Interviewer: The target is a UBP-type domain-containing protein from Sphingobacteriaceae, possibly just one domain of it: MKEETCEHIRQVTEVTIGDEYLCEECMKVGGTWVHLRTCQTCGVTLCCDTSPAQHMTAHYHATGHPVIASAEPGERWLWCYPDEQIARY

The starting design is a 65-residue minibinder: SMFRVKRAVRLFIKKAKKLGARTDEEFFNIYKEASKDLSPKEKKKVLKGITEWIHKNGFNISLHP

Predicted complex (target, then binder):
Amino acid sequence: MKEETCEHIRQVTEVTIGDEYLCEECMKVGGTWVHLRTCQTCGVTLCCDTSPAQHMTAHYHATGHPVIASAEPGERWLWCYPDEQIARY
Amino acid sequence: SMFRVKRAVRLFIKKAKKLGARTDEEFFNIYKEASKDLSPKEKKKVLKGITEWIHKNGFNISLHP
């Protein structure tokens, strides 16, 4: 039910996925990724927590932008960093 | 508690195999059932454990930041 979904996730009314399947920060340093996430505040696509550099989590710590979406084909979920909650859309 | 987390991961695995789960929606629904009575920190640890299992078993599905 929507009552269980945190306010940060509820404020995402239209999910944005990056146009290119790449981690912008990994490209700068020649790094690799496992999976990608797209920030729902600024639209950047960065690598996940099982990737060596964990760029999306670093982005959260730097900006406070609370919600990301999986950028993986066929995956339809959001993650809220402050509330540590996953929800499908 | 770690015991509750491990139990939830085992229940997830058992049910995922029984149902032949293959999609993020199917895995997510099983995760929600297996973790429904757990705290947020416990739920996060369950997500980590099931993601490890999903990956080791060759599924290209992620359920983690």
């Amino acid at each position: 039910m929507k009552e269980e979904t945190c306010e940060h996730i509820r404020q995402v009314t239209e999910v944005t996925i990056g146009d290119e399947y790449l981690c912008e920060e990994c490209m700068k340093v020649g790094g690799t990724w496992v999976h990608l996430r797209t920030c729902q505040t600024c639209g950047v696509t960065l690598c996940c927590d099982t990737s060596p550099a964990q760029h999306m989590t670093a982005h959260y710590h730097a900006t406070g932008h609370p919600v990301i979406a999986s950028a993986e084909p066929g995956e339809r979920w959001l993650w809220c960093y402050p509330d540590e909650q996953i929800a499908r859309y | 508690s770690m015991f509750r987390v491990k139990r939830a991961v085992r229940l997830f695995i058992k049910k995922a195999k029984k149902l032949g789960a293959r999609t993020d929606e199917e895995f997510f629904n099983i995760y929600k059932e297996a973790s429904k009575d757990l705290s947020p920190k416990e739920k996060k640890k369950v997500l980590k454990g099931i993601t490890e299992w999903i990956h080791k078993n060759g599924f290209n599905i992620s359920l983690h930041p």

Where do they meet?

Designer: The binder's second and third helices lie against target strand residues E84, I86, A87 and R88. Its C-terminal loop reaches target H35, R37, D49, E75, W77 and W79. The structures are models, and every effect on binding comes from computation rather than experiment.

Interviewer: What does N60L do in that loop?

Designer: Binder N60 only grazes target H35 and E75. The substitution is predicted to impair binding. Leucine just brushes E75, and elsewhere binder L47 gains contact with target W79 while binder E25 loses its salt bridge to target R88. The local contacts offer little explanation.

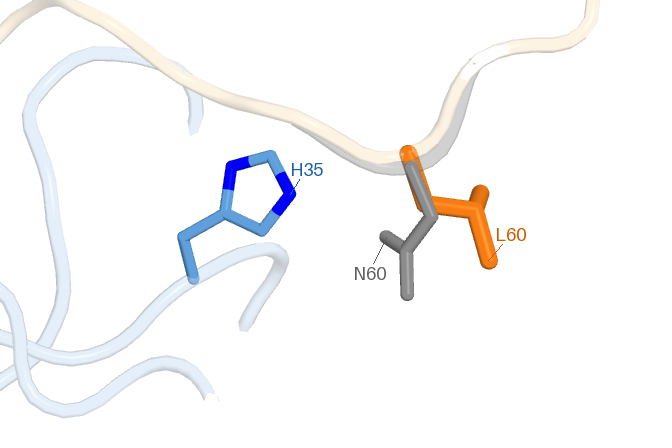
N60L near target H35, with the old side chain gray, the new one orange and target residues blue. Only one of the repeated predictions is pictured each time, with dashes for its possible hydrogen bonds; the description keeps to bonds found in a majority of the models.

Interviewer: And K41N+I61K?

Designer: Binder K41 and I61 lightly touch target E84 and E75, respectively. Predicted binding is greatly reduced. N41 has no lasting contact, and K61 skims target H35, P73 and E75 without forming a salt bridge. Either substitution could be responsible.

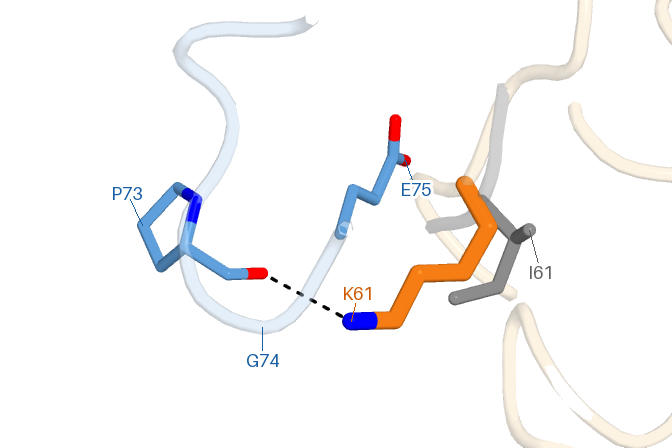
I61K beside target P73, G74 and E75.

Interviewer: What about P65R, at the binder's tip?

Designer: P65 makes backbone hydrogen bonds with target R37 and D49 and rests against D49, W79 and Y81. Arginine is predicted to destabilize the complex severely. The mutant cannot be placed reliably, so its contacts are unknown. A compact ring probably suits this spot better than a long, charged chain.

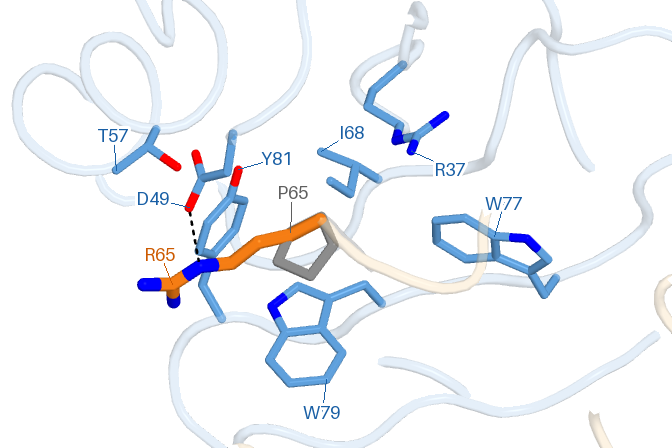
P65R among target R37, D49, W77, W79 and Y81.

Interviewer: How does E25D fare in helix 2?

Designer: Binder E25 lies against target R88 and forms a salt bridge with it. Shortening it is predicted to weaken binding. Aspartate keeps both interactions, so the contacts don't explain the loss.

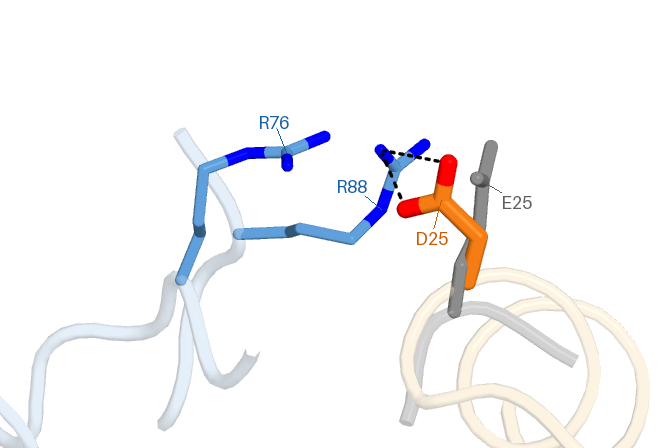
E25D with target R76 and R88.

Interviewer: And L47Y in helix 3?

Designer: Binder L47 sits against target I86. With tyrosine, predicted binding is sharply reduced. The ring meets target W79 instead, and the salt bridges from binder E25 to target R88 and binder K44 to target E84 disappear. The added bulk may shift the helices.

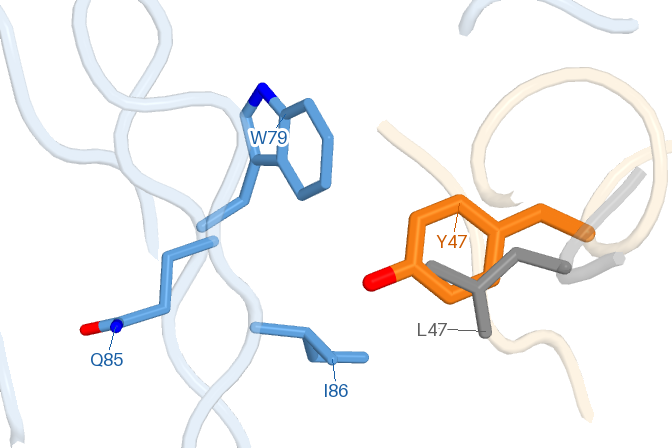
L47Y near target W79, Q85 and I86.

Interviewer: What about L47F?

Designer: It replaces the same leucine against target I86, and is predicted to impair binding severely, leaving no dependable model of the complex. Since phenylalanine lacks tyrosine's hydroxyl, the likely problem for both is the ring's size or shape.

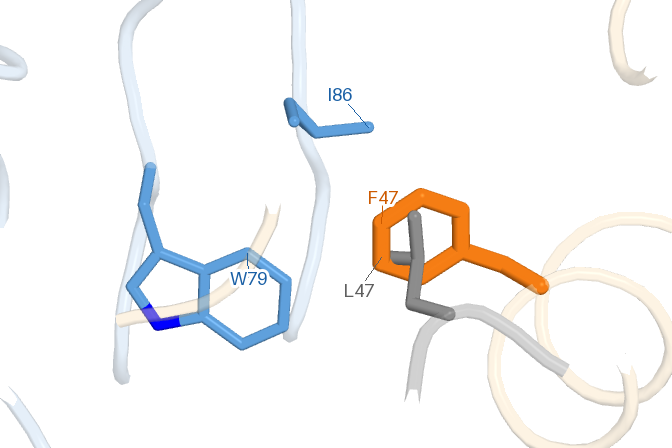
L47F between target W79 and I86.

Interviewer: What happens with E25L?

Designer: This changes the binder glutamate paired with target R88, and predicted binding is reduced. Leucine still touches R88 but cannot form a salt bridge. Given the aspartate result, glutamate's length and charge may both matter.

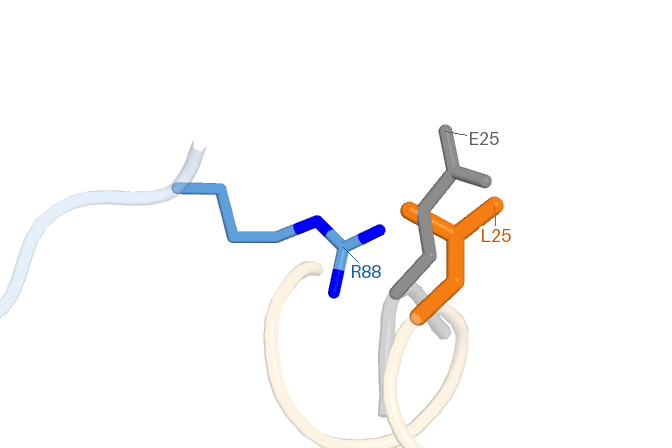
E25L beside target R88.

Interviewer: And S62D in the loop?

Designer: Binder S62 touches target H35, hydrogen-bonds to R37 and E75, and bonds through its backbone to E75 and W77. Aspartate is predicted to destabilize the complex. It keeps the backbone bonds and gains a hydrogen bond to H35 and a salt bridge to R37, but brings negative charge close to E75. Binder L63 also loses target W77. Repulsion may outweigh the gains, whereas a neutral hydroxyl can serve both charged neighbors.

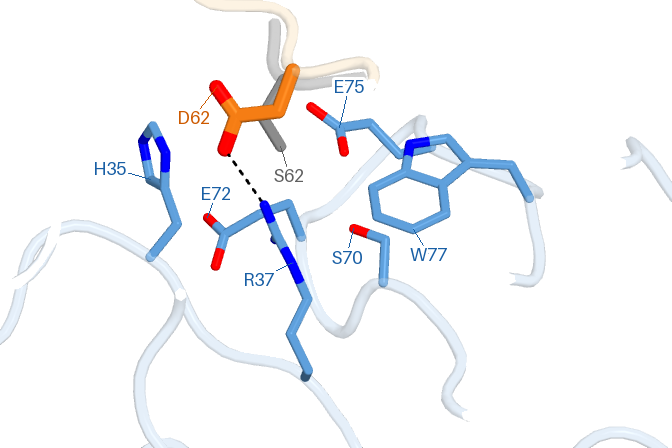
S62D among target H35, R37, E75 and W77.

Interviewer: What does Y31K+L63M do?

Designer: Binder Y31 and L63 both contact target I86, and L63 also meets W77. The pair is predicted to weaken binding substantially. Neither new residue holds a steady contact, and helix 2 trades several of its interactions for others. Lost hydrophobic cover over I86 is a plausible cause, though neither substitution can be singled out.

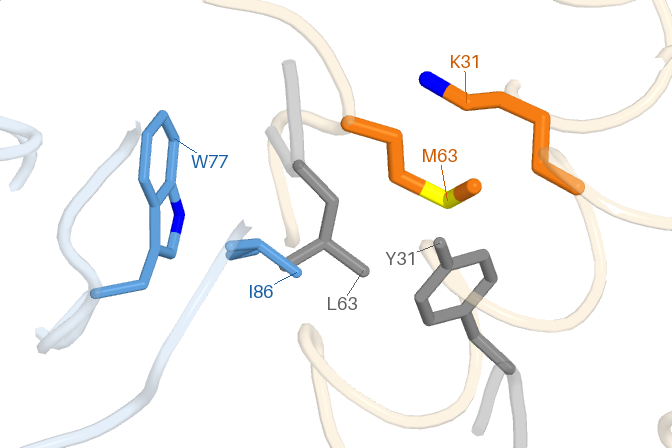
L63M and Y31K with target W77 and I86.

Interviewer: And H64S?

Designer: Binder H64 leans on target C48 and T50, with a backbone hydrogen bond to R37. Serine is predicted to improve binding, so this becomes the best design so far. Only the backbone bond remains, and binder P65 loses contact with target Y81. Fewer contacts don't explain a gain, but a smaller side chain may let the loop settle more easily.

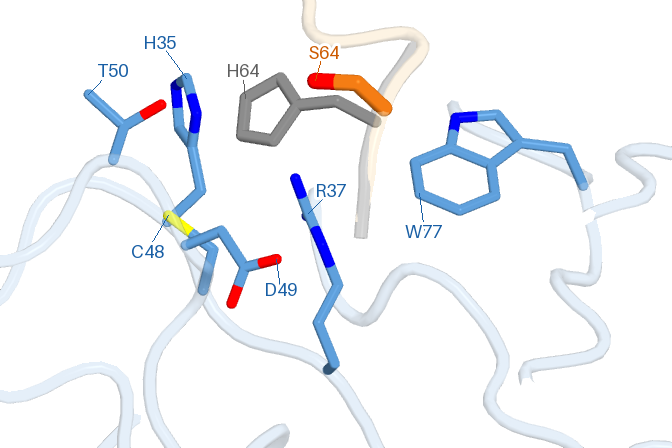
H64S near target R37, C48, D49 and T50.

Interviewer: On that background, what about E25S+F28D?

Designer: Binder E25 pairs with target R88, while F28 spans I86, A87 and R88. Predicted binding is greatly reduced, and the binder's placement becomes uncertain. Removing a charge partner and putting an acid against a hydrophobic surface could both contribute.

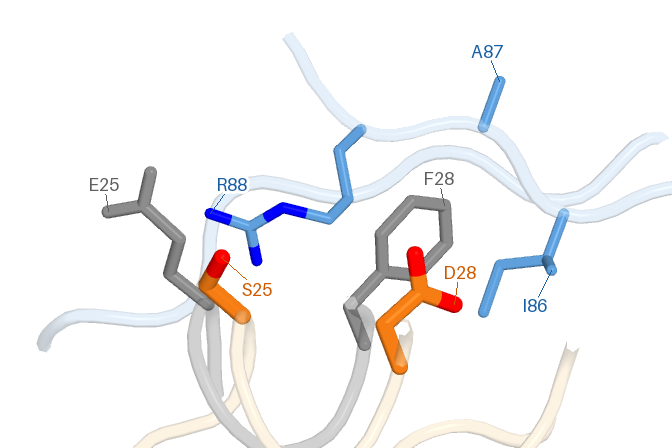
F28D and E25S beside target I86, A87 and R88.

Interviewer: And F28Y+N60H?

Designer: Binder F28 covers that same stretch, and N60 now hydrogen-bonds to target H35. Predicted binding is essentially unchanged, so the pair is not kept. Y28 preserves the ring's contacts, while H60 only brushes target E75. An aromatic at 28 seems sufficient, unless opposing effects cancel.

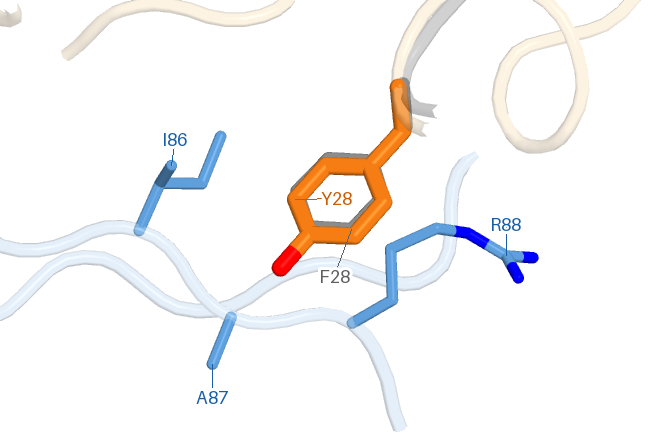
F28Y against target I86, A87 and R88.

Interviewer: What does S64N do?

Designer: Binder S64 contributes just its backbone bond to target R37. Asparagine leaves predicted binding about the same, and serine stays. N64 keeps that bond and adds one to target T50, while binder K44 loses its salt bridge to target E84. Either small polar residue appears to fit.

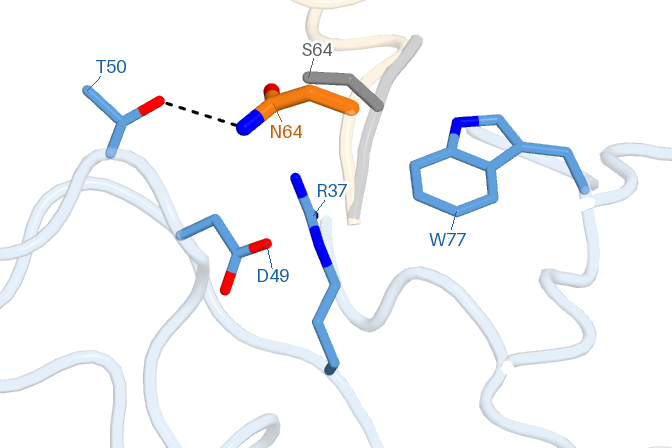
S64N near target R37, D49, T50 and W77.

Interviewer: How about Y31F+P40N?

Designer: Binder Y31 rests on target I86, and P40 hardly reaches D83 and E84. Together the substitutions are predicted to stabilize the complex, and both join the best design so far. F31 keeps the I86 contact, while N40 hydrogen-bonds to the backbone of D83 and lies against E84. That bond, which proline cannot donate, may help, but neither substitution is tested alone.

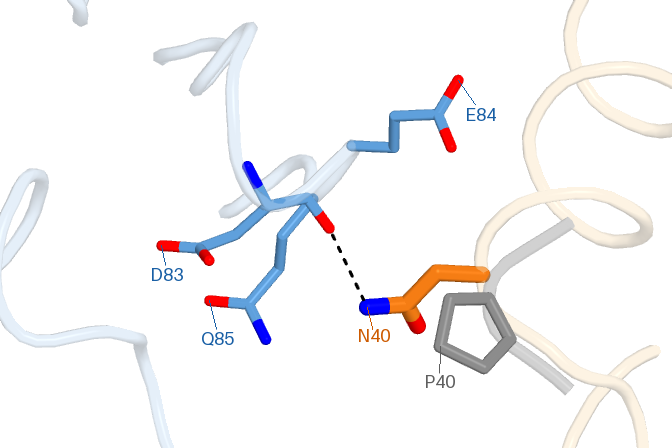
P40N beside target D83, E84 and Q85.

Interviewer: And R22E?

Designer: Binder R22 sits in a loop without a lasting target contact. Predicted binding is about the same, and arginine stays. Glutamate makes no steady contact either, though binder H55 now meets target H35. Charge here probably matters little.

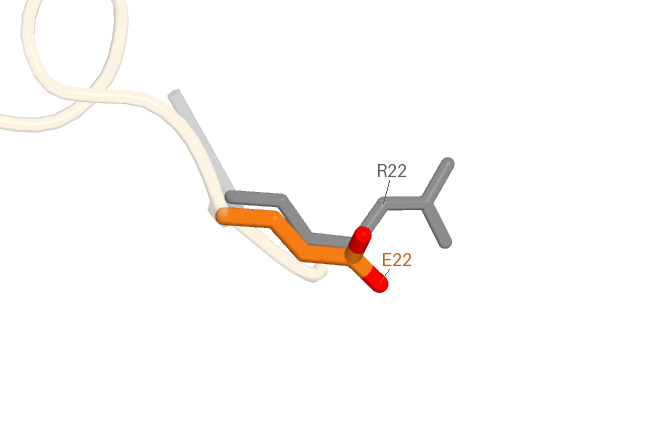
R22E, with no target residue close enough to draw.

Interviewer: What happens with F31L+L63A?

Designer: Binder F31 contacts target I86, while L63 now only skims W77 and I86. This mutant is predicted to impair binding severely, and no trustworthy arrangement emerges. Shrinking both side chains may leave the hydrophobic patch underfilled, though their shares are unknown.

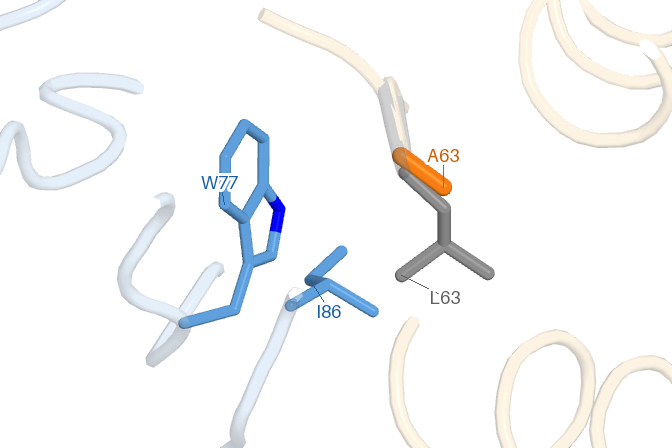
L63A near target W77 and I86.

Interviewer: And L63W?

Designer: The starting point is again binder L63's light touch on target W77 and I86. Predicted binding is sharply reduced. Tryptophan presses against both, and binder P65 gains contact with target D49 and Y81. However, binder F31 loses target I86, N40 loses E84, and D24 loses its bond to the R76 backbone. The large ring probably displaces the helices.

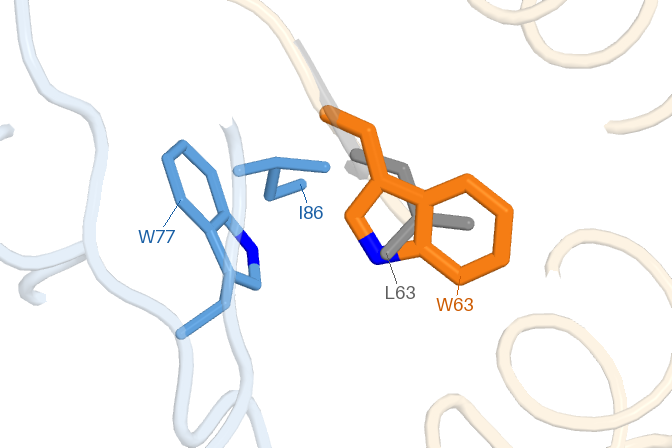
L63W against target W77 and I86.

Interviewer: What about D24E in helix 2?

Designer: Binder D24 touches target E75, hydrogen-bonds to the R76 backbone and forms a salt bridge with R88. Glutamate is predicted to strengthen binding and is carried forward. It keeps all three interactions, although a salt bridge from binder K41 to target E84 is lost. Extra reach may ease the geometry, but the contacts alone don't show why it helps.

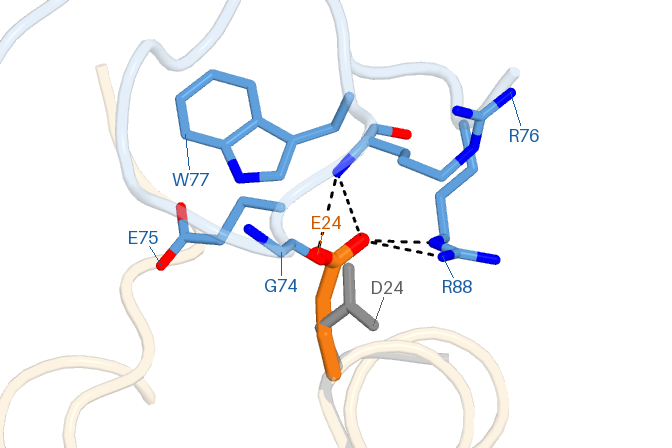
D24E among target E75, R76, W77 and R88.

Interviewer: And K32Q?

Designer: Binder K32 has no consistent target partner. Predicted binding is effectively unchanged, so lysine stays. Glutamine finds no partner either, while the bridge from binder K41 to target E84 returns. Position 32 appears peripheral.

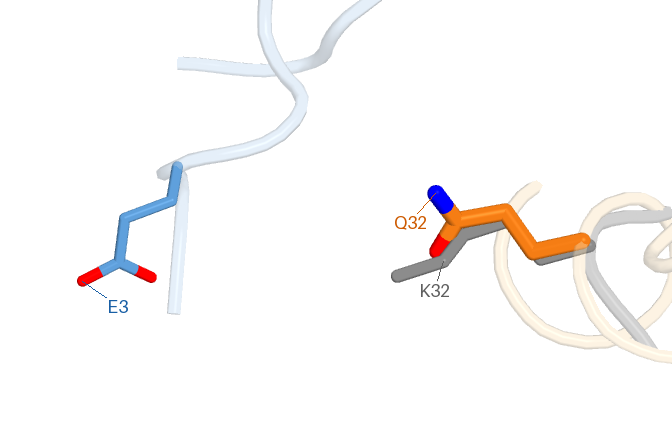
K32Q near target E3.

Interviewer: Which design comes out best overall?

Designer: The one carrying D24E+Y31F+P40N+H64S. Its predicted binding is greatly improved over the start, and its interface is modelled with confidence: SMFRVKRAVRLFIKKAKKLGARTEEEFFNIFKEASKDLSNKEKKKVLKGITEWIHKNGFNISLSP

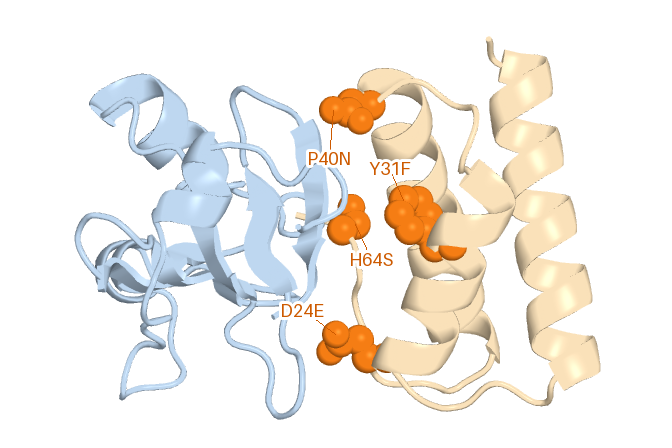
The final complex, with the target pale blue, the binder pale orange and side chains that differ from the start as orange spheres.

Interviewer: What does this target want from a binder?

Designer: The predictions favor well-fitted hydrophobic cover for target I86 and W77: aromatics at binder positions 28 and 31, and leucines at 47 and 63. The evidence for 28 and 31 comes only from paired substitutions.

Around target R88 they favor glutamate at binder 24 and 25, although only E24 forms the salt bridge in the final model. Asparagine at binder 40, alongside F31, supplies a hydrogen bond to the target D83 backbone.

In the binder's terminal loop, they favor serine at 62 to link target R37 and E75, a small polar residue at 64, and proline at 65 against target W79, with backbone bonds to R37 and D49.

They disfavor aromatics at binder 47, tryptophan at 63, aspartate at 62, arginine at 65 and leucine at 60. On this surface, an added contact does not by itself improve predicted binding, and it can come at the expense of those already there.